Interviewer: The target is a bacterial protein annotated as ubiquinol-cytochrome C reductase, possibly one domain of it.

Its sequence: MAYWLIKSEPDTWSWDQHVKKGADSWTGVRNHQAKVHLQTMKKGDKAFFYHSNEGKEIVGVSEVTKEAYIDPTDKTNAFYAVDFKAVEPLKTPVKLAALKADKNFADMVLVKNSRLSVQPVTADEWKAIRKLGGLK

The starting 70-residue minibinder: LSEEEIERIRKIALAYFFELNAKEYFPNLGKEDEEEETEEEDEEEERGYKRMMKDFEPFLRIVLRILRSQ

Structure prediction before any mutation:
């Protein structure tokens, strides 16, 4: 099982909207590094749902429900989409600033490469952030 | 190997290949959110992706050959 982080602008697609919708297409990724990650995702992989912009915080856990396919919003057919469902909220959102201040996360992709909208999370990072967020 | 198993192996192999080689193909890895990408930087990342996928194909063939010989 692999672990991921997906970034969403809450004004466009919030965690609350994701929960209400359930499973939905994750479209609009146009970054060439992010599209590698989408292609490697497997059904059942878990992802942190991260609110960018004002929030800058991890707020929930999502799960891959459909593996990569051509993004139907991309006229060039060069980029991919994946489907996610909302699994559970964090009890306490985990701020980017807190992760940047903690040397245990110095190598985390979110800390080093904060602009990537789809990025890997190590198993150790996953466990530590779940604990910070009040999950088991 | 079934089609489903080959696709599973492909995903794992691609993740591994990227992890080991990303800096070779994406030299701008690590830019901050506040930095704007130029058209030249986006074109460079597209070339990096295309080259990486081209190089990945023979790597995957070797992985599959090894697994089929097991």
């Amino acid at each position: 099982m692999a672990y991921w982080l997906i970034k969403s602008e809450p004004d466009t697609w919030s965690w609350d909207q994701h929960v209400k919708k359930g499973a939905d297409s994750w479209t609009g990724v146009r970054n060439h590094q992010a599209k590698v990650h989408l292609q490697t995702m497997k059904k059942g992989d878990k992802a942190f749902f991260y609110h960018s912009n004002e929030g800058k915080e991890i707020v929930g856990v999502s799960e891959v429900t459909k593996e990569a396919y051509i993004d139907p919003t991309d006229k060039t057919n060069a980029f991919y989409a994946v489907d996610f469902k909302a699994v559970e909220p964090l009890k306490t959102p985990v701020k980017l600033a807190a992760l940047k201040a903690d040397k245990n996360f110095a190598d985390m992709v979110l800390v080093k490469n904060s602009r990537l909208s789809v990025q890997p999370v190590t198993a150790d990072e996953w466990k530590a952030i779940r604990k910070l967020g009040g999950l088991k | 190997l079934s089609e489903e198993e080959i696709e599973r192996i492909r995903k794992i192999a691609l993740a591994y290949f990227f992890e080991l080689n990303a800096k070779e193909y994406f030299p701008n890895l690590g830019k901050e959110d506040e930095e704007e990408e130029t058209e030249e930087e986006d074109e460079e990342e597209e070339r990096g992706y295309k080259r990486m996928m081209k190089d990945f194909e023979p790597f995957l063939r070797i992985v599959l050959r090894i697994l089929r010989s097991q």

Where do they meet?

Designer: The binder's two helices lie against the target's mostly helical stretch from H32 to K42, and the loop between them reaches target R115. All structures and binding outcomes here are computed, not measured.

Interviewer: Binder loop residue D33 rests against target R115. Suppose I say D33E would impair recognition. True?

Designer: Not true; predicted recognition improves, and D33E is kept. E33 forms a salt bridge with target K7 and hydrogen bonds with Y50, S114 and the N53 backbone. Binder K31 also pairs with the target backbone at S114 and R115, and binder E34 bridges to target K56. The extra methylene probably brings the carboxylate within reach of new partners.

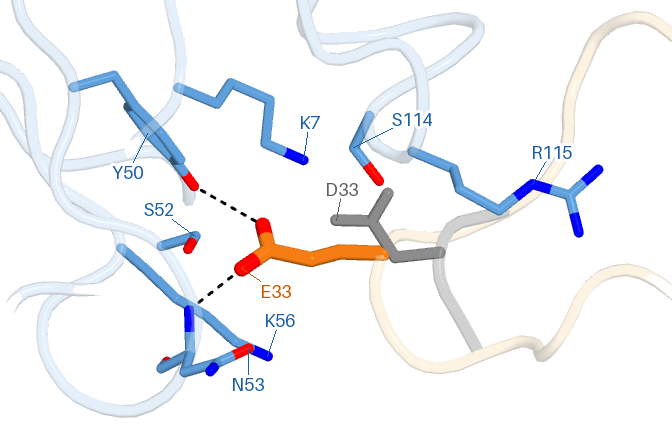
D33E near target K7, Y50, S52, N53, K56, S114 and R115, with the old side chain gray, the new orange and target residues blue. These views use one predicted model apiece and draw its polar contacts as dashes; the text counts only contacts that most of the models share.

Interviewer: I12, in the binder's first helix, has no stable contact. Can the I12D mutant out-bind the best design so far?

Designer: Yes, by a wide predicted margin, so it carries forward too. D12 makes a salt bridge with target K42, which binder K11 now touches as well. Complementary charge likely secures this helix.

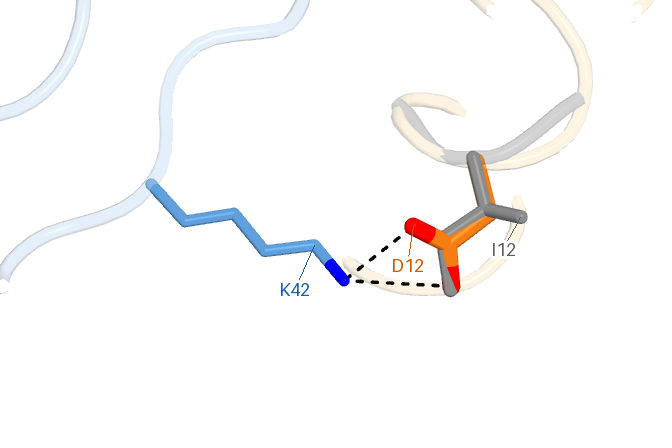
I12D beside target K42.

Interviewer: E41, in the binder's second helix, forms a salt bridge with target R115. How does E41W change affinity?

Designer: It is predicted to lower it sharply. The binder shifts, the tryptophan only grazes target H32, T76 and A78, and binder K31 loses its backbone bonds. Bulk seems a poor substitute for the charge pair.

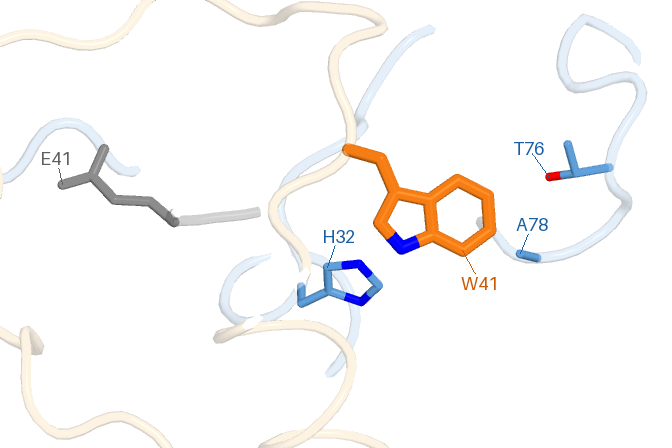
E41W near target H32, T76 and A78, with the old binder overlaid on the new pose.

Interviewer: On that helix, Y49 lies against target K35 and V36 and hydrogen-bonds to Q39. Could Y49T weaken the interaction?

Designer: Yes, the prediction is much weaker binding. No reliable pose emerges, so I can only infer that threonine is too short to replace the ring.

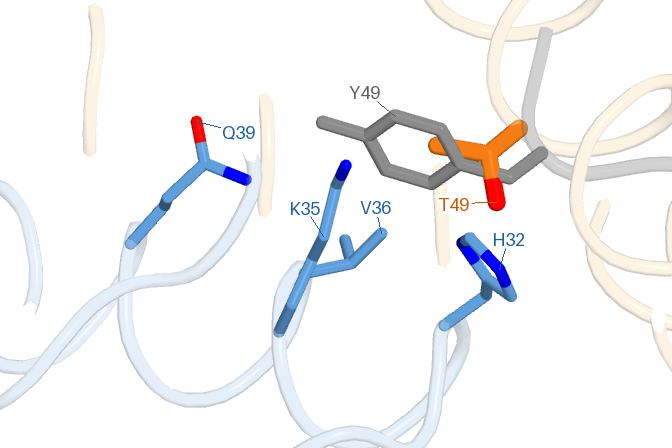
Y49T with target H32, K35, V36 and Q39.

Interviewer: Binder loop residue F26 sits against target H32 and Q33. True or false: with F26H, binding falls below the best design so far.

Designer: True, far below in the prediction, and the binder's placement becomes uncertain. A smaller, more polar ring may not sustain that packing.

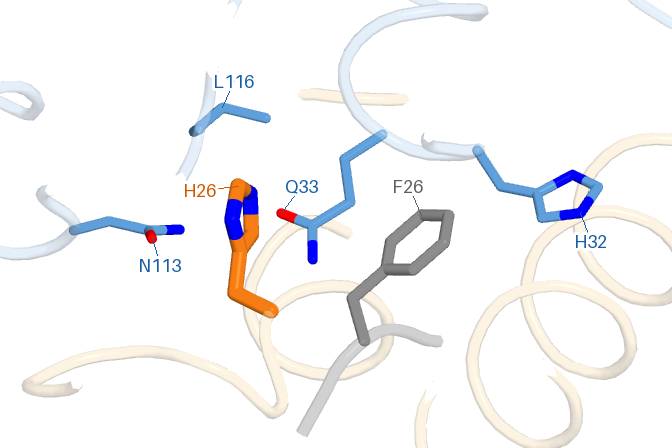
F26H with target H32, Q33, N113 and L116.

Interviewer: Nearby, binder L29 skims target Q33 and N113. L29S would impair recognition. True?

Designer: Not true; modelled recognition holds about steady, and leucine stays. Serine skims the same residues, suggesting that leucine's bulk adds little.

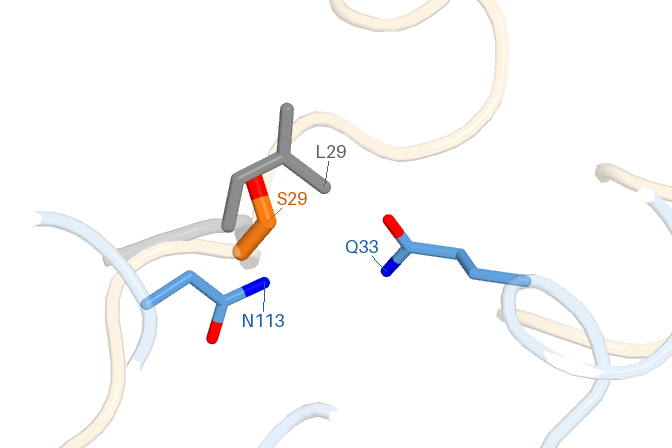
L29S beside target Q33 and N113.

Interviewer: Binder E33 engages target K7, Y50, S52, N53 and S114. Can E33K beat the best design so far?

Designer: No, it is expected to fall short. K33 makes only a backbone hydrogen bond to target R115. A positive side chain presumably suits neither the charge of target K7 nor the donors around it.

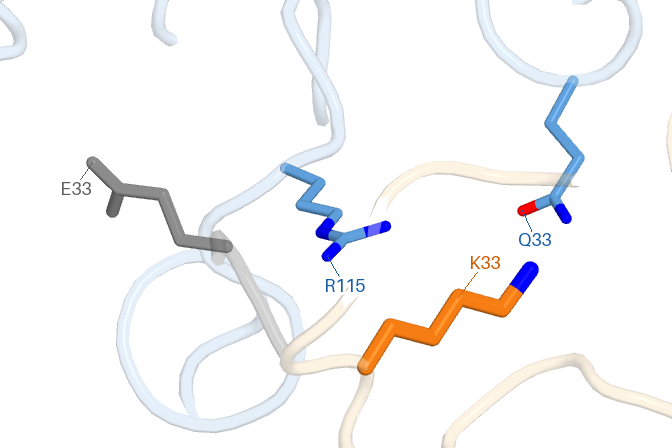
E33K near target Q33 and R115, with the old binder overlaid on the new pose.

Interviewer: Back to binder F26, against target H32 and Q33. How does F26Y change affinity?

Designer: It lowers predicted affinity. Tyrosine keeps the packing and adds a hydrogen bond to the target's H32 backbone, but binder K31 loses bonds to target N113 and R115. Accommodating the hydroxyl may disturb the loop.

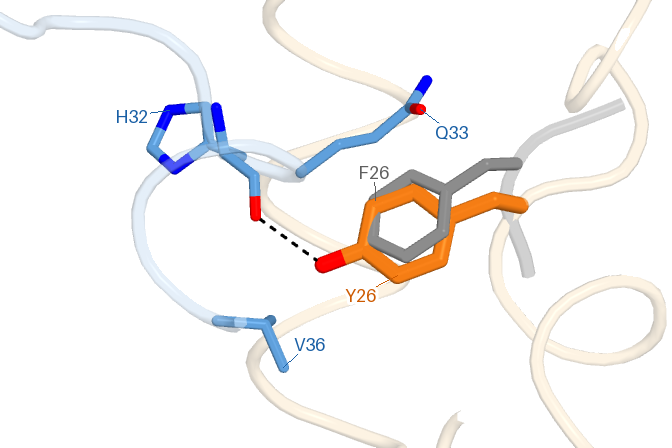
F26Y with target H32, Q33 and V36.

Interviewer: Binder loop residue E32 pairs with target K100 and hydrogen-bonds to S114. Could E32G weaken the interaction?

Designer: Yes, computed binding weakens. Glycine merely brushes target S114 and R115. Although binder E33 picks up target K100, binder K31 loses its backbone bonds, perhaps because the loop is now more flexible.

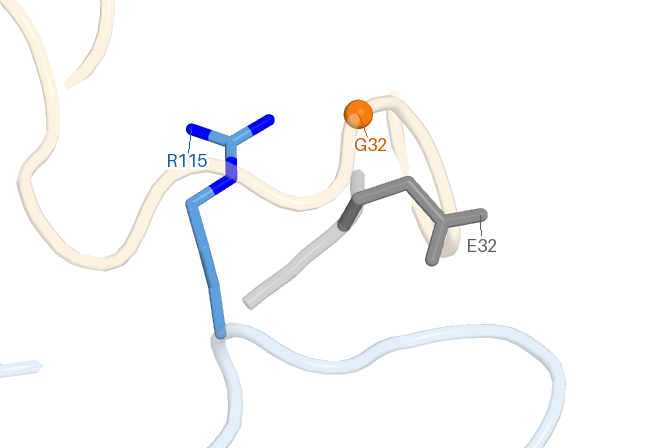
E32G near target R115, with the old binder overlaid on the new pose.

Interviewer: In the same loop, G30 lightly touches target K112 and N113. True or false: G30Y binds less well than the best design so far.

Designer: True, much less well, as modelled. Tyrosine leans on target K112, but binder K31 and E32 lose hydrogen bonds. The loop may need glycine's small size or backbone freedom here.

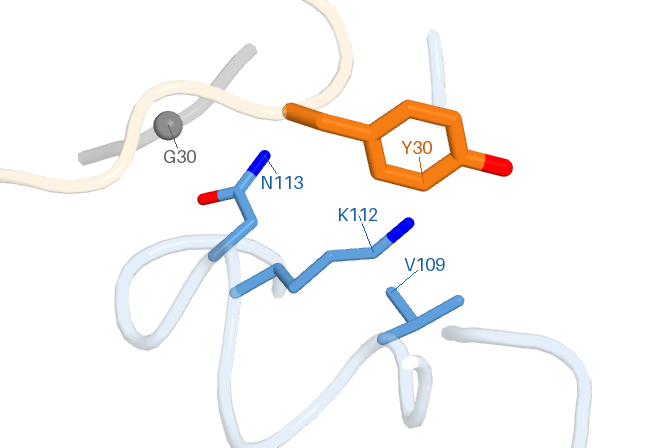
G30Y with target V109, K112 and N113.

Interviewer: Binder Y49, again, contacts target K35, V36 and Q39. Y49F would impair recognition. True?

Designer: True, predicted recognition suffers greatly. The ring still meets target K35 and V36, but the Q39 hydrogen bond disappears, as do binder K31's backbone bonds. Together with Y49T, this suggests the hydroxyl must be held at tyrosine's reach.

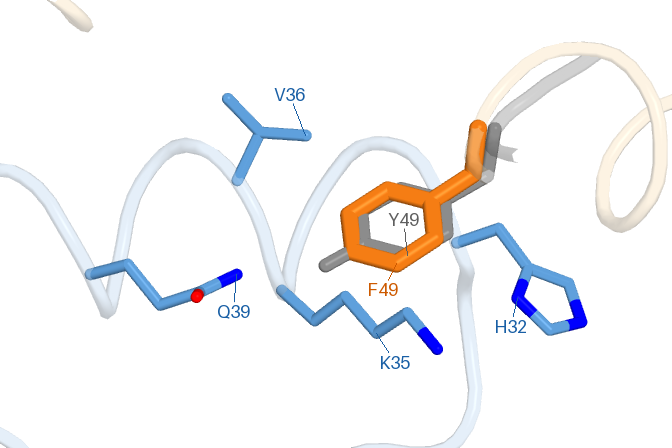
Y49F with target H32, K35, V36 and Q39.

Interviewer: E33D shortens the binder side chain that reaches target K7, Y50 and N53. Can it out-bind the best design so far?

Designer: No, its computed binding is weaker. Aspartate only skirts target S114 and R115. With charge unchanged, length appears to matter too.

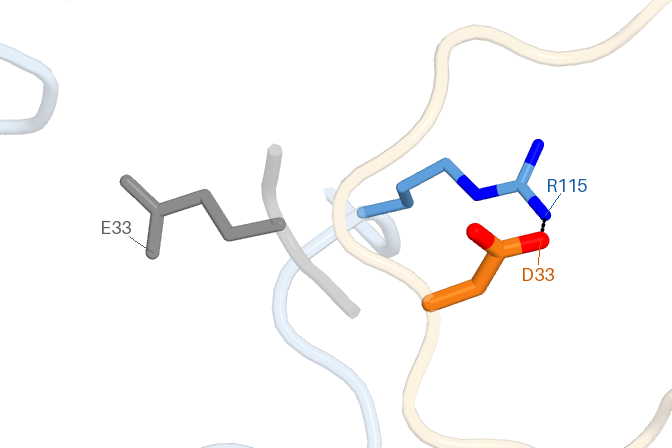
E33D near target R115, with the old binder overlaid on the new pose.

Interviewer: M53, in the binder's second helix, hardly contacts target Q39. What does M53Q do to affinity?

Designer: Predicted affinity drops steeply. Q53 has no lasting contact, and binder K11 loses its packing against target T40 and K42. The contacts don't explain so large a drop; methionine might support the binder's own fold.

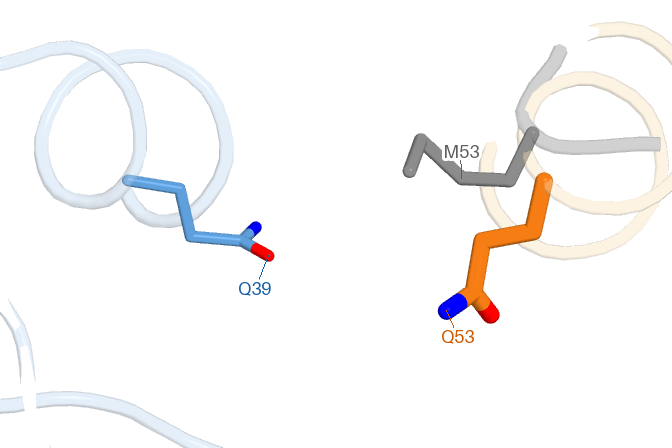
M53Q beside target Q39.

Interviewer: Binder loop residue E36 hydrogen-bonds through its backbone to target R115. Could E36Y weaken the interaction?

Designer: Yes, severely, according to the prediction. Tyrosine lies against target R115 without that bond, and binder K31's backbone bonds go too. The ring probably forces the loop to rearrange.

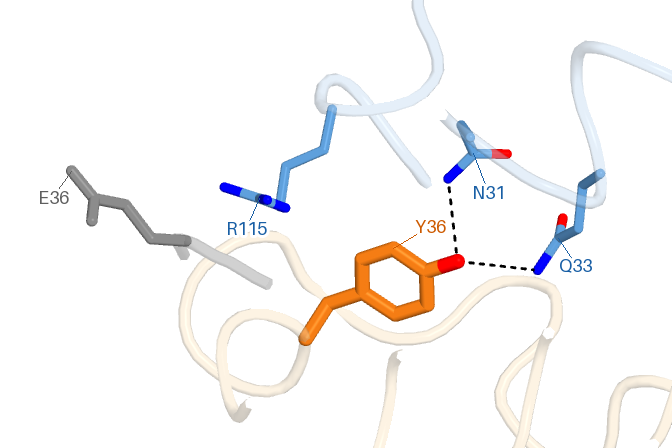
E36Y near target N31, Q33 and R115, with the old binder overlaid on the new pose.

Interviewer: Binder K31 itself makes backbone bonds to target N113, S114 and R115, and rests against R115. True or false: K31E no longer matches the best design so far.

Designer: True; expected binding is far weaker. E31 just grazes target K112 and N113, and binder E32 and E33 lose their salt bridges to target K100 and K7. Another negative charge may distort this already acidic loop.

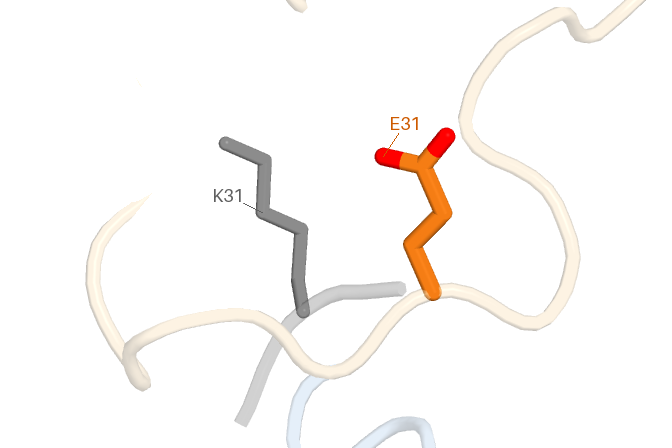
K31E, with the old binder overlaid on the new pose.

Interviewer: D42, in the binder's second helix, brushes target R30 and H32. D42F would impair recognition. True?

Designer: Not true; modelled recognition improves, and the replacement is kept. F42 nestles against target H32 and F79, while binder N28 and E37 gain hydrogen bonds to target Q33 and N31, respectively. The ring likely covers an aromatic patch that aspartate leaves unused.

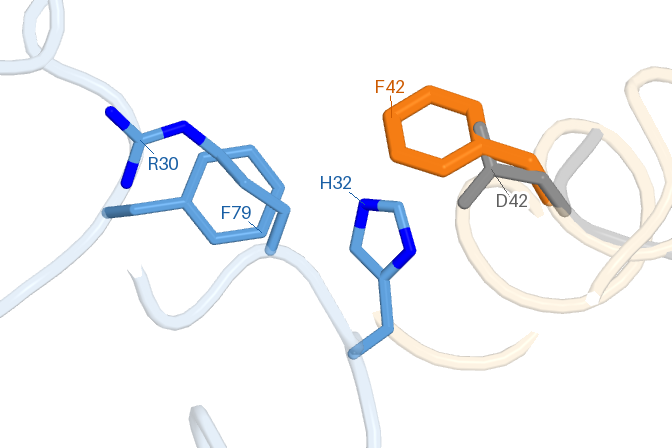
D42F with target R30, H32 and F79.

Interviewer: Binder loop residue E35 makes a backbone bond to target R115. Can E35W out-bind the best design so far?

Designer: No, it is predicted to fall short. Tryptophan keeps that bond and adds packing on target R115, but binder N28 and K31 lose backbone bonds. Its bulk may unseat the rest of the loop.

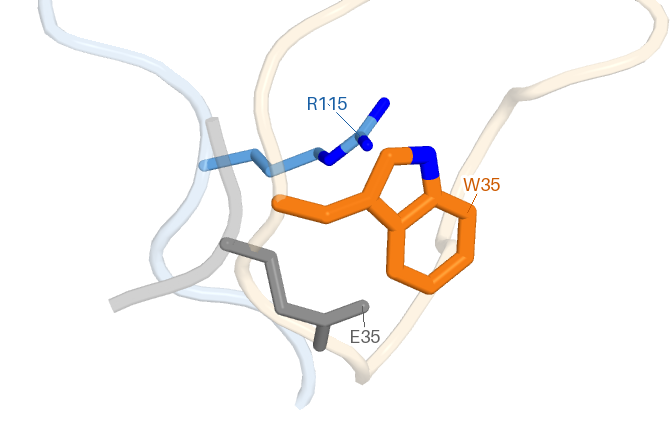
E35W beside target R115.

Interviewer: A15, in the binder's first helix, touches target T40. How does A15N change affinity?

Designer: Computed affinity is about the same, so alanine stays. Asparagine also touches target T40, where there seems to be room for either.

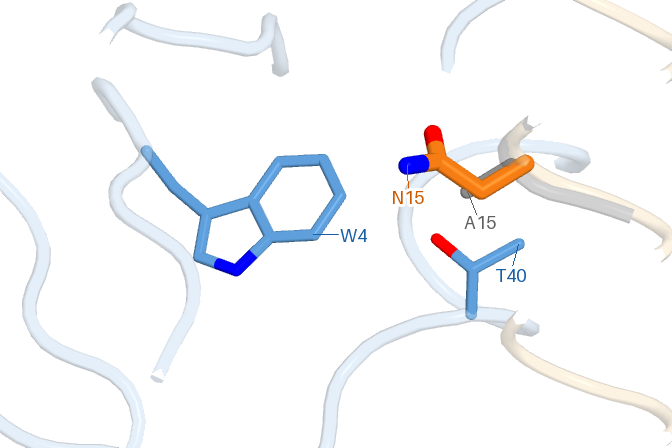
A15N with target W4 and T40.

Interviewer: Return to binder E36 and its backbone bond to target R115. Could E36Q weaken the interaction?

Designer: Unlikely; predicted binding stays similar, and glutamate remains. Glutamine preserves the bond, which suggests that E36Y suffers from its bulk more than from losing charge.

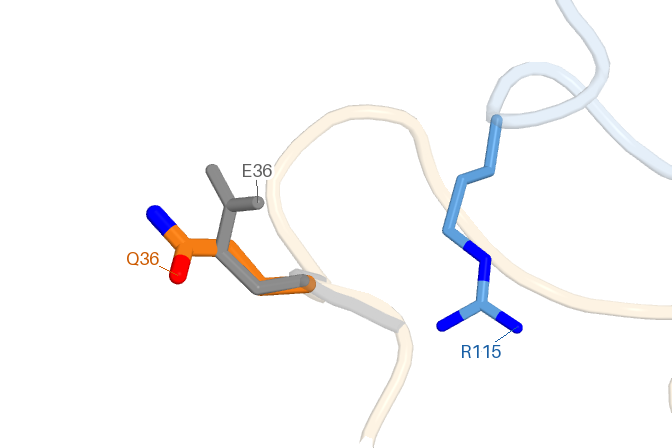
E36Q beside target R115.

Interviewer: Which design comes out best overall?

Designer: The I12D/D33E/D42F mutant, predicted to bind far better than the start, with a confidently modelled interface.

Its sequence: LSEEEIERIRKDALAYFFELNAKEYFPNLGKEEEEEETEEEFEEEERGYKRMMKDFEPFLRIVLRILRSQ

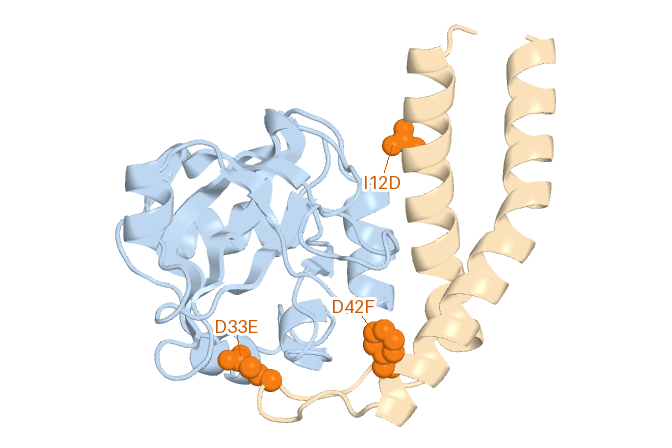
The final complex, with the target pale blue, the binder pale orange and the I12D/D33E/D42F side chains as orange spheres.

Interviewer: So what does this target want from a binder?

Designer: The predictions favor acids placed to meet its lysines: binder D12 for target K42, binder E32 for target K100, and binder E33, with glutamate's full length, for target K7. They also favor particular rings around its helical stretch: binder F26 and F42 against target H32, and binder Y49 against target V36, with its hydroxyl reaching Q39.

In the binder's loop, they favor keeping G30 and K31. Backbone bonds from K31 to target N113 through R115 are lost, partly or wholly, in every weaker mutant with a reliable pose. Binder M53 is worth keeping despite its scant contact, while positions 15, 29 and 36 tolerate the polar replacements tried.

On the binder, the predictions argue against large rings at 30, 35, 36 or 41, more polar rings at 26, removing the side chain at 32, and charge reversal at 31 or 33. An added contact is not expected to help if the loop's backbone bonds are lost in exchange.